Engineer: What is the target?

Analyst: It is an HPt domain-containing protein from unclassified Bacillota, possibly just one domain of the full protein. The binder is an 83-residue minibinder.

Engineer: The target sequence is: MEENISLFIKDMGIDSLEDIVGLYQDFMDECNQLVLEIEKSFEENSFDMVFTEKLLHNLKGVSANLYVNEVFEKATILDDLLKTQDKNSYVYKEMFHLWQQVLAAYTVAKVGIINYFLQRGYNLTS

The starting binder is: MKLSVKVAKNKEEKELVLAIKDEETGQYKFVKVPNPDVDKVDTEKPSPEDIKNIYEQLKELEGKGITKEEIDVAIEILEKQSQ

Structure prediction before any mutation:
Amino acid sequence: MEENISLFIKDMGIDSLEDIVGLYQDFMDECNQLVLEIEKSFEENSFDMVFTEKLLHNLKGVSANLYVNEVFEKATILDDLLKTQDKNSYVYKEMFHLWQQVLAAYTVAKVGIINYFLQRGYNLTS
Amino acid sequence: MKLSVKVAKNKEEKELVLAIKDEETGQYKFVKVPNPDVDKVDTEKPSPEDIKNIYEQLKELEGKGITKEEIDVAIEILEKQSQ
């Protein structure tokens, strides 16, 4: 995350971390909710693939917007799989495996975001 | 349509950077708005003059990645934030 956030700042031309920290706090708050809803969807007796793809697409997009690249990459793989599945014929085990990879990437990304801003004097909450 | 707007500064280039978020999808649009007095802008409570400049610059981008409705809603949000 160090390099990713530094590149985001450079590309936007923002000269104060104070202006950015709120974006990354909002990112974590939004994505925490998306993750909870997606996890719930995988736990349902009847898997709602269309709904799950919608939420995953949102997670993918917001991750790209804020240069959270590892989440974006893993979410893209799963989103692409979800788009190609027939609701009557799908590979739940593969989707769940890819979801675990997205979750792992997100957990690492949150730690990286928190540490980046903490080292620079800003406290964020997970 | 439900948006949120955050304002950041780029003093070197004398511009504002608007982060316009679609609250339904979580997606952002980042818009750069020239402002010669950027140093003096309060990014949490922009003045009516700052908001007018933002509006005029966003109007020049209408149809180039931002819609009239998005512009109007974003300005309404900034006006409410400045109160």
């Amino acid at each position: 995350m160090e390099e990713n956030i530094s590149l985001f700042i450079k590309d936007m031309g923002i000269d104060s971390l104070e202006d950015i920290v709120g974006l990354y706090q909002d990112f974590m708050d939004e994505c925490n909710q998306l993750v909870l809803e997606i996890e719930k969807s995988f736990e349902e007796n009847s898997f709602d693939m269309v709904f799950t793809e919608k939420l995953l697409h949102n997670l993918k997009g917001v991750s790209a917007n804020l240069y959270v690249n590892e989440v974006f990459e893993k979410a893209t793989i799963l989103d692409d799989l979800l788009k190609t599945q027939d609701k009557n014929s799908y590979v739940y085990k593969e989707m769940f495996h890819l979801w675990q990879q997205v979750l792992a990437a997100y957990t690492v990304a949150k730690v990286g975001i928190i540490n980046y801003f903490l080292q620079r004097g800003y406290n964020l909450t997970s | 349509m439900k948006l949120s707007v955050k304002v950041a500064k780029n003093k070197e280039e004398k511009e504002l950077v608007l982060a316009i978020k679609d609250e339904e999808t979580g997606q952002y649009k980042f818009v750069k708005v020239p402002n010669p007095d950027v140093d003096k802008v309060d990014t949490e409570k922009p003045s009516p003059e700052d908001i007018k400049n933002i509006y005029e610059q966003l109007k020049e981008l209408e149809g180039k990645g931002i819609t009239k409705e998005e512009i109007d809603v974003a300005i309404e949000i900034l006006e409410k934030q400045s109160q």

Where is the site?

Analyst: Mostly on the target's helices, with a loop running from Gly13 to Asp15. It mixes nonpolar residues such as Phe8, Met12, Ile14 and Leu23 with acidic ones such as Asp11, Asp19 and Asp26, and extends to the stretch from His57 to Leu66. The binder meets it mainly with its first and third strands. All the structures and changes in binding here are computed, and none is measured.

Engineer: The first trial is Y28T. The binder's Tyr28, on the third strand, lies against the target's Leu23, Val62 and Asn65, and its backbone hydrogen-bonds to Asn65. What happens?

Analyst: It comes out behind in the prediction, so the starting design remains the parent, the best so far on which each edit is made. The variant has no reliable placement on the target. Threonine suits a strand, but is probably too short to cover the surface the ring did.

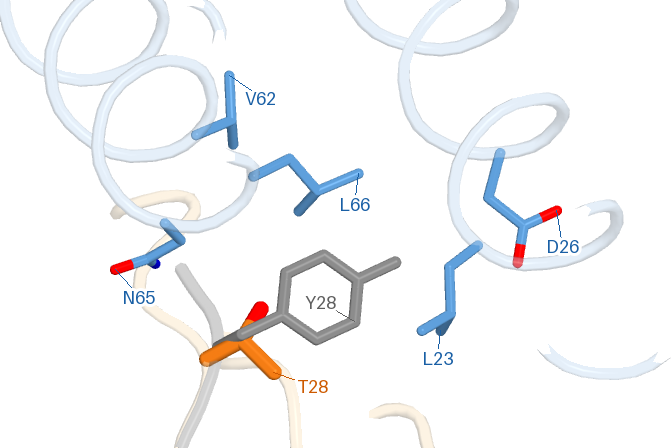
Y28T near the target's Leu23, Val62 and Asn65, with the old side chain gray, the new one orange and target residues blue. Here and below, any dashes link polar atoms that lie close in one sampled model; some don't hold up in repeat predictions, and the text doesn't count them.

Engineer: What about F30H? Phe30, on the same binder strand, touches the target's Phe8, Met12 and Asn65.

Analyst: The prediction puts it behind the parent, and how it docks is uncertain. Histidine keeps a ring, but a smaller, polar one, likely a poorer partner for the greasy Phe8 and Met12.

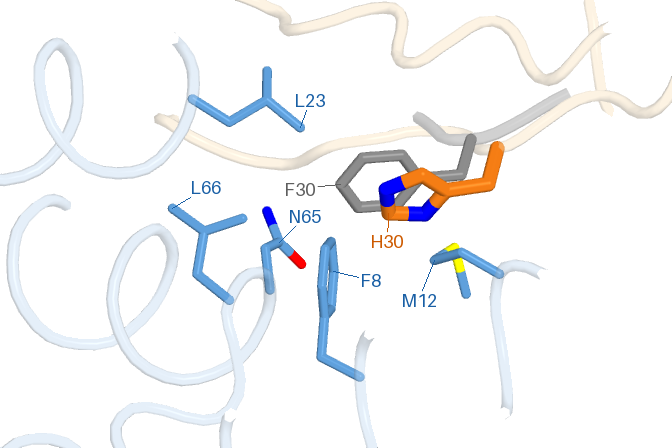
F30H with the target's Phe8, Met12 and Asn65.

Engineer: Y28W puts a larger ring where the binder's tyrosine meets the target's Leu23, Val62 and Asn65. How does it fare?

Analyst: This one also comes out behind, with no dependable modelled complex. Being aromatic does not seem sufficient here. Tryptophan is wider and lacks the hydroxyl, and either difference could matter.

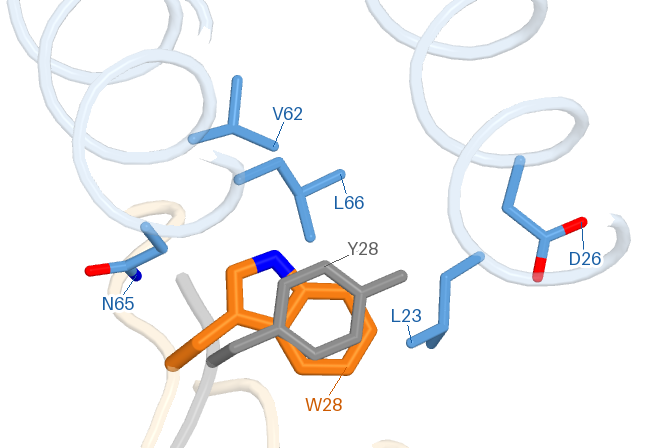
Y28W beside the target's Leu23, Val62 and Asn65.

Engineer: And Y28K, replacing that same tyrosine and its contacts with a long, positive side chain?

Analyst: It falls behind in the prediction, again without a trustworthy placement. The target's Asp26 is nearby, but a flexible lysine presumably cannot stand in for a flat ring. With the smaller, larger and charged replacements all trailing, tyrosine's particular shape seems to matter.

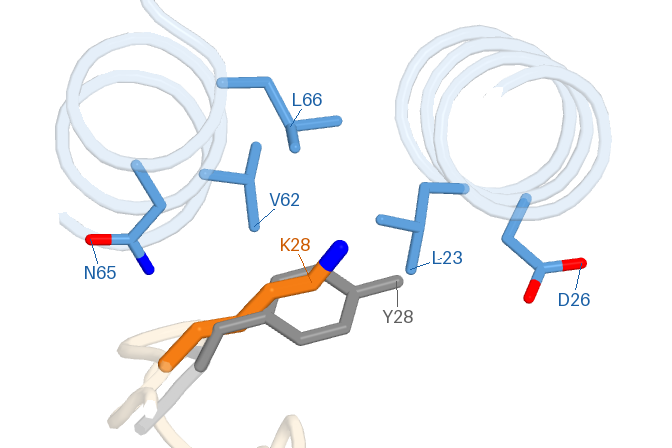
Y28K with the target's Leu23, Asp26, Val62 and Asn65.

Engineer: F30D puts an acid in place of the binder ring that touches the target's Phe8, Met12 and Asn65. What is the result?

Analyst: The parent stays ahead in the prediction, and the variant's position is unresolved. Burying a carboxylate against nonpolar side chains costs it its water, and this already acidic target probably offers nothing in return.

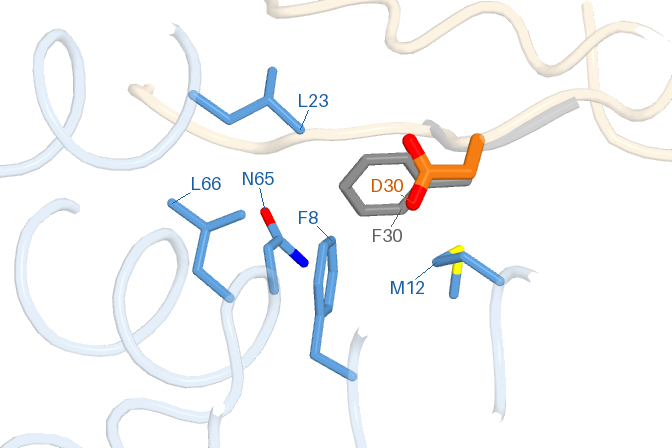
F30D laid onto the earlier design's pose, near the target's Phe8, Met12 and Asn65.

Engineer: Next is Q27R. The binder's Gln27, on the third strand, hydrogen-bonds to the backbone of the target's Asn58 and rests against Gly61.

Analyst: It comes out ahead in the prediction and becomes the parent. Arg27 still rests against Gly61, but now hydrogen-bonds to both the backbone and the side chain of the target's His57. Its reach and its branched, hydrogen-donating tip may explain the gain. There are losses too: the binder's Lys9 gives up a backbone hydrogen bond to Asp19, and Tyr28 no longer lies against Val62 and Asn65.

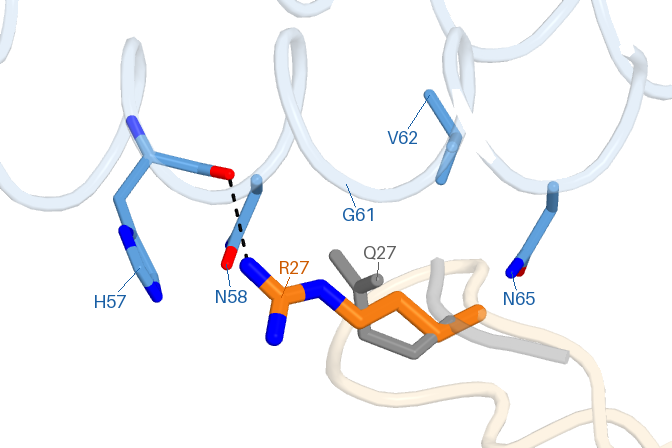
Q27R with the target's His57, Asn58 and Gly61.

Engineer: With Arg27 carried forward, what does A8S do? Ala8, on the binder's first strand, touches the target's Ile14 and Asp19.

Analyst: The prediction places it far ahead, making it the new parent. Ser8 keeps the Ile14 contact and hydrogen-bonds to Asp19, while the binder's Lys6 gains a salt bridge to that same aspartate. Serine likely works because it stays small while giving a neighbouring carboxylate a hydrogen-bond donor. The gain may reflect both new interactions.

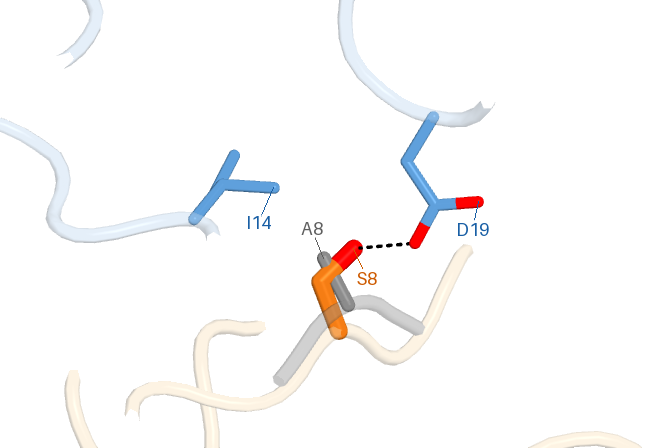
A8S beside the target's Ile14 and Asp19.

Engineer: The parent now holds Q27R+A8S. What about K32L? Lys32, on the binder's third strand, hydrogen-bonds to the backbone of the target's Asp11 and lies along Met12.

Analyst: That lands far behind in the prediction, with no credible docked arrangement. Leucine could supply nonpolar contact, but its side chain cannot donate a hydrogen bond. Lysine probably suits the spot by offering both a carbon chain for Met12 and a positive tip near an acidic residue.

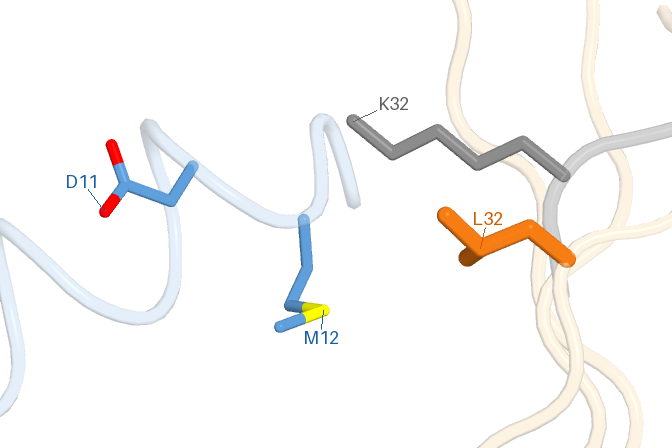
K32L with the target's Asp11 and Met12.

Engineer: K6H changes the first-strand lysine that now touches the target's Asp19 and forms a salt bridge with it. Where does that end up?

Analyst: Far behind the parent, in the prediction. His6 makes no lasting contact with the target. Histidine is shorter and mostly uncharged at neutral pH, so losing the salt bridge is the likely cause.

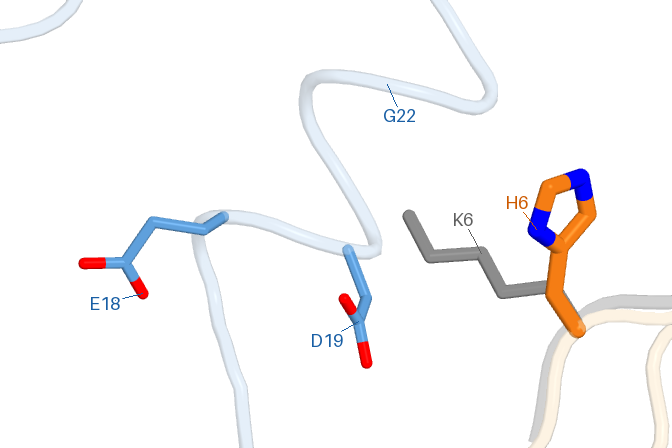
K6H near the target's Glu18, Asp19 and Gly22.

Engineer: Then E23K, in a binder loop. Glu23 sits near the target's like-charged Glu30 in the starting design, but has no persistent contact in this parent.

Analyst: It comes out level in the prediction and is not kept. Lys23 finds no regular partner either. Reversing a charge probably does little when the side chain does not engage the target.

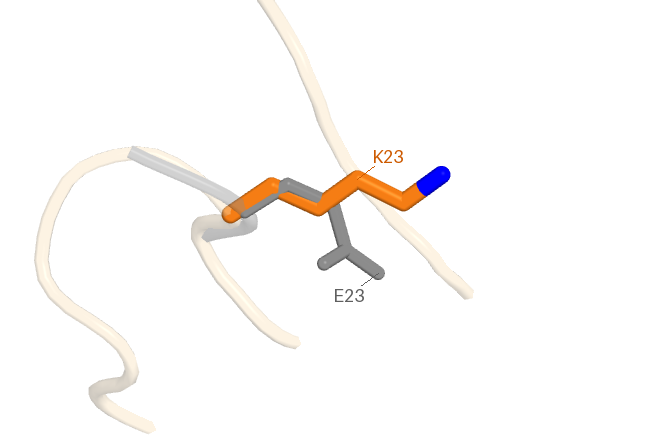
E23K, with no target residue close enough to be drawn.

Engineer: What of Q81L? Gln81 is in the binder's second helix and has no consistent contact with the target.

Analyst: The predicted result is essentially unchanged, and the parent stands. Leu81 stays clear of the target too, so its nonpolar surface apparently has nothing there to bury against.

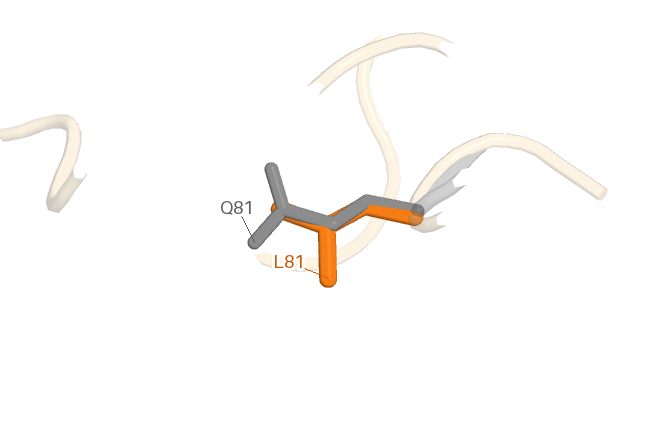
Q81L, with no target residue in drawing range.

Engineer: K21R is on the binder's second strand, where Lys21 only grazes the target's Asp26 and Glu30. Does it matter?

Analyst: It finishes about even with the parent in the prediction, so Lys21 stays. Yet Arg21 lies against Asp26, hydrogen-bonds to its backbone and forms a salt bridge with Glu30. Meanwhile the binder's Arg27 gains a hydrogen bond to Asn58 and leaves Gly61. The contacts do not explain the tie, though the cost of drawing charged groups out of water may offset the new bonds.

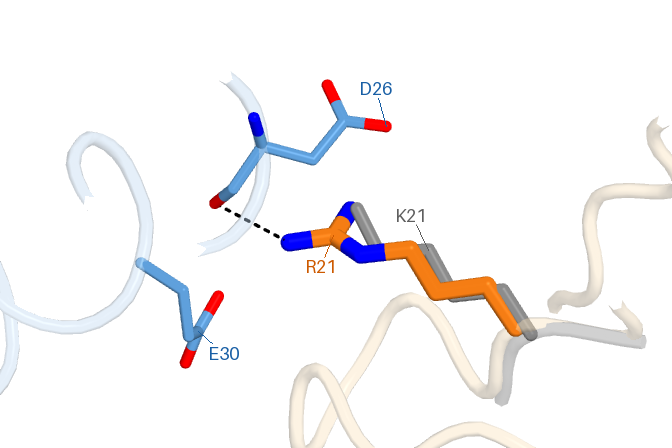
K21R with the target's Asp26 and Glu30.

Engineer: How about N10Y? Asn10, on the binder's first strand, sits against the target's Gly13 and hydrogen-bonds to its backbone.

Analyst: The variant drops far behind in the prediction and has no well-defined position on the target. Glycine leaves its backbone open to a short polar partner. A bulky tyrosine probably cannot make the same bond and may crowd the loop.

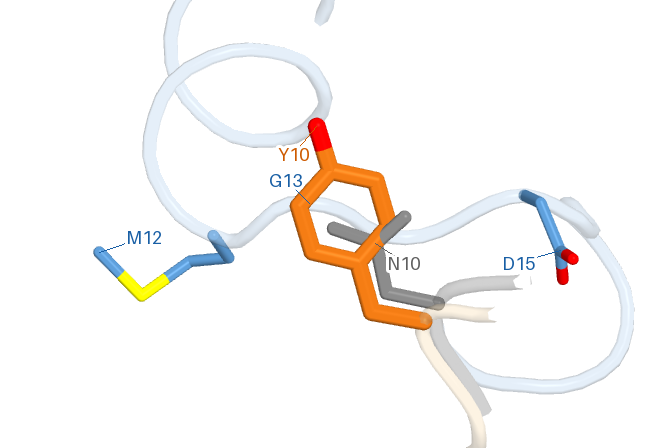
N10Y beside the target's Met12, Gly13 and Asp15.

Engineer: Now F30S. In this parent, the binder's Phe30 nestles among the target's Phe8, Met12, Leu23 and Leu66.

Analyst: Serine here comes out far behind, and the modelled docking is unreliable. It would leave this nonpolar patch largely uncovered, which fits the earlier results with the polar histidine and aspartate.

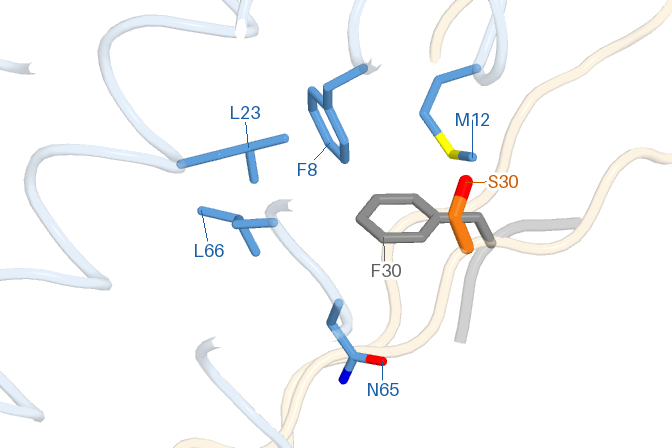
F30S with the target's Phe8, Met12, Leu23 and Leu66.

Engineer: R27K keeps the positive charge where the binder's arginine touches the target's Gly61 and hydrogen-bonds to the backbone and side chain of His57. What follows?

Analyst: In the prediction it trails the parent by a wide margin. Lys27 retains the bond to the His57 side chain, but loses the backbone bond and the Gly61 contact. Charge alone seems insufficient, and the closer fit against this helix may be what counts.

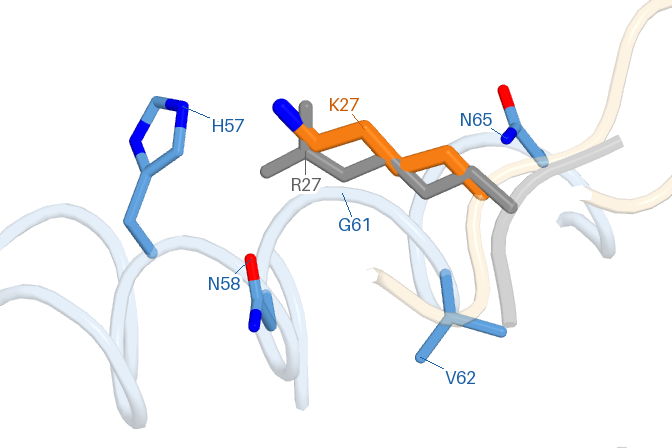
R27K near the target's His57, Asn58 and Gly61.

Engineer: And V17A? Val17, on the binder's second strand, touches the target's Ile14.

Analyst: It ends up far behind in the prediction, with no convincing placement. Alanine may fall short of Ile14. It also favors strands less than valine does, so a less stable binder sheet could contribute.

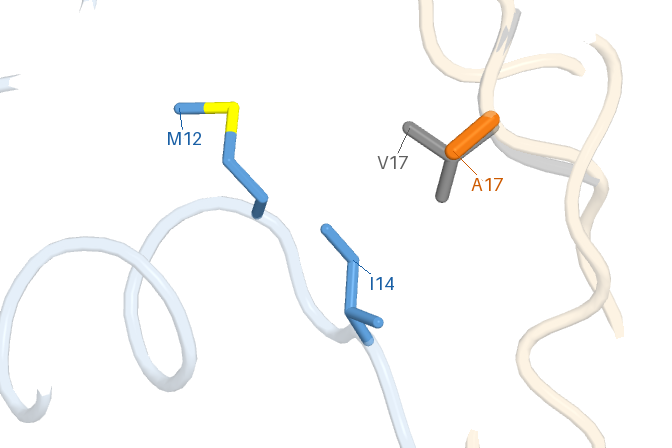
V17A with the target's Met12 and Ile14.

Engineer: R27T puts a short, neutral residue in place of the binder arginine that reaches the target's His57 and Gly61. How does it compare?

Analyst: The two are roughly level in the prediction, and Arg27 is retained. Thr27 loses the His57 bonds but fits against Gly61 and Val62, while the binder's Tyr28 picks up contact with Leu66. That packing may compensate, so neither the charge nor the His57 bonds appear essential. Arginine and threonine both keep the Gly61 contact that lysine loses, although the original glutamine has it too, so it cannot be the whole explanation.

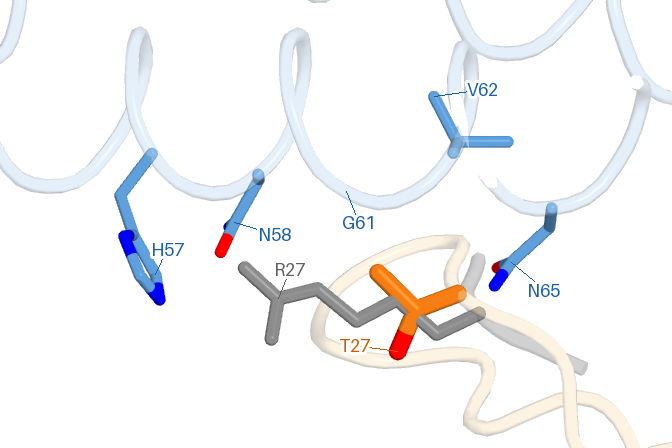
R27T with the target's His57, Gly61 and Val62.

Engineer: What happens with F30W, which enlarges the binder ring sitting among the target's Phe8, Met12, Leu23 and Leu66?

Analyst: The prediction leaves it far behind, with its docking in doubt. Tryptophan is largely nonpolar, but may be too big for the space. Across the variants here, both size and nonpolar character seem to matter.

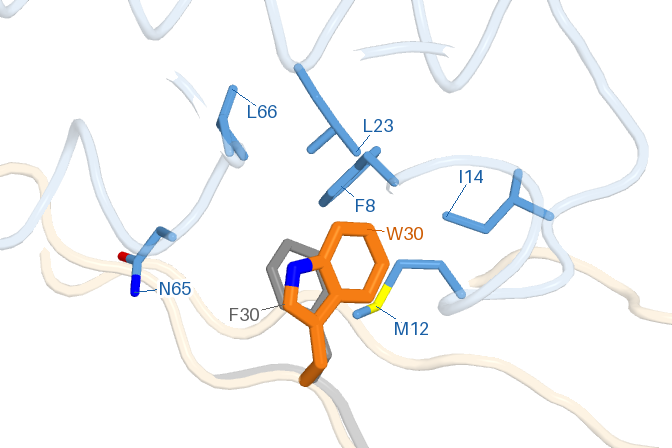
F30W laid onto the earlier design's pose, among the target's Phe8, Met12, Leu23 and Leu66.

Engineer: Which design is best overall?

Analyst: Q27R+A8S, which comes out far ahead of the start in the prediction and has a confidently modelled interface. Its sequence is: MKLSVKVSKNKEEKELVLAIKDEETGRYKFVKVPNPDVDKVDTEKPSPEDIKNIYEQLKELEGKGITKEEIDVAIEILEKQSQ

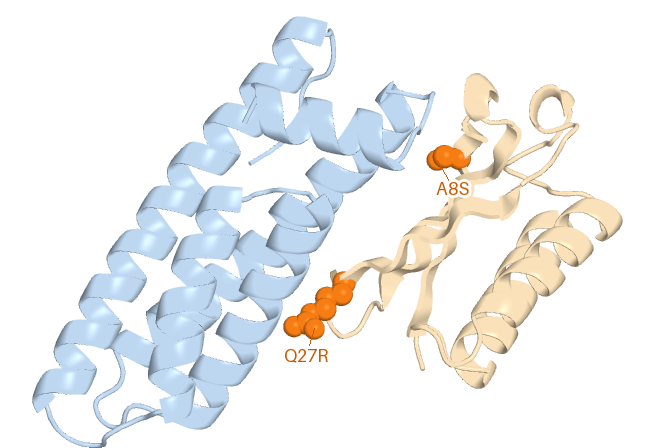
The whole final complex, with the target pale blue, the binder pale orange and the side chains that differ from the start as orange spheres.

Engineer: So what does this target want from a binder?

Analyst: The predictions favor well-fitted nonpolar contacts with hydrogen-bond donors around them. On the binder's third strand, that means Phe30 against the target's Phe8, Met12, Leu23 and Leu66, and Tyr28 against Leu23, its side chain now also bonding to Asp26. Lys32 reaches the Asp11 backbone, and position 27 takes arginine or threonine against Gly61.

On the first strand, they favor a positive Lys6 and a small, hydroxyl-bearing Ser8 facing the target's Asp19, with a compact Asn10 at Gly13. The binder's Lys9 and Lys11 add backbone hydrogen bonds to Asp15, though no trial tests them. On the second strand, Val17 covers Ile14.

The predictions argue against resizing or replacing the binder's rings at 28 and 30, removing the lysines at 6 and 32, adding bulk at 10, trimming 17 or putting lysine at 27. The edits at 21, 23 and 81 bring no predicted benefit, even where they add contacts.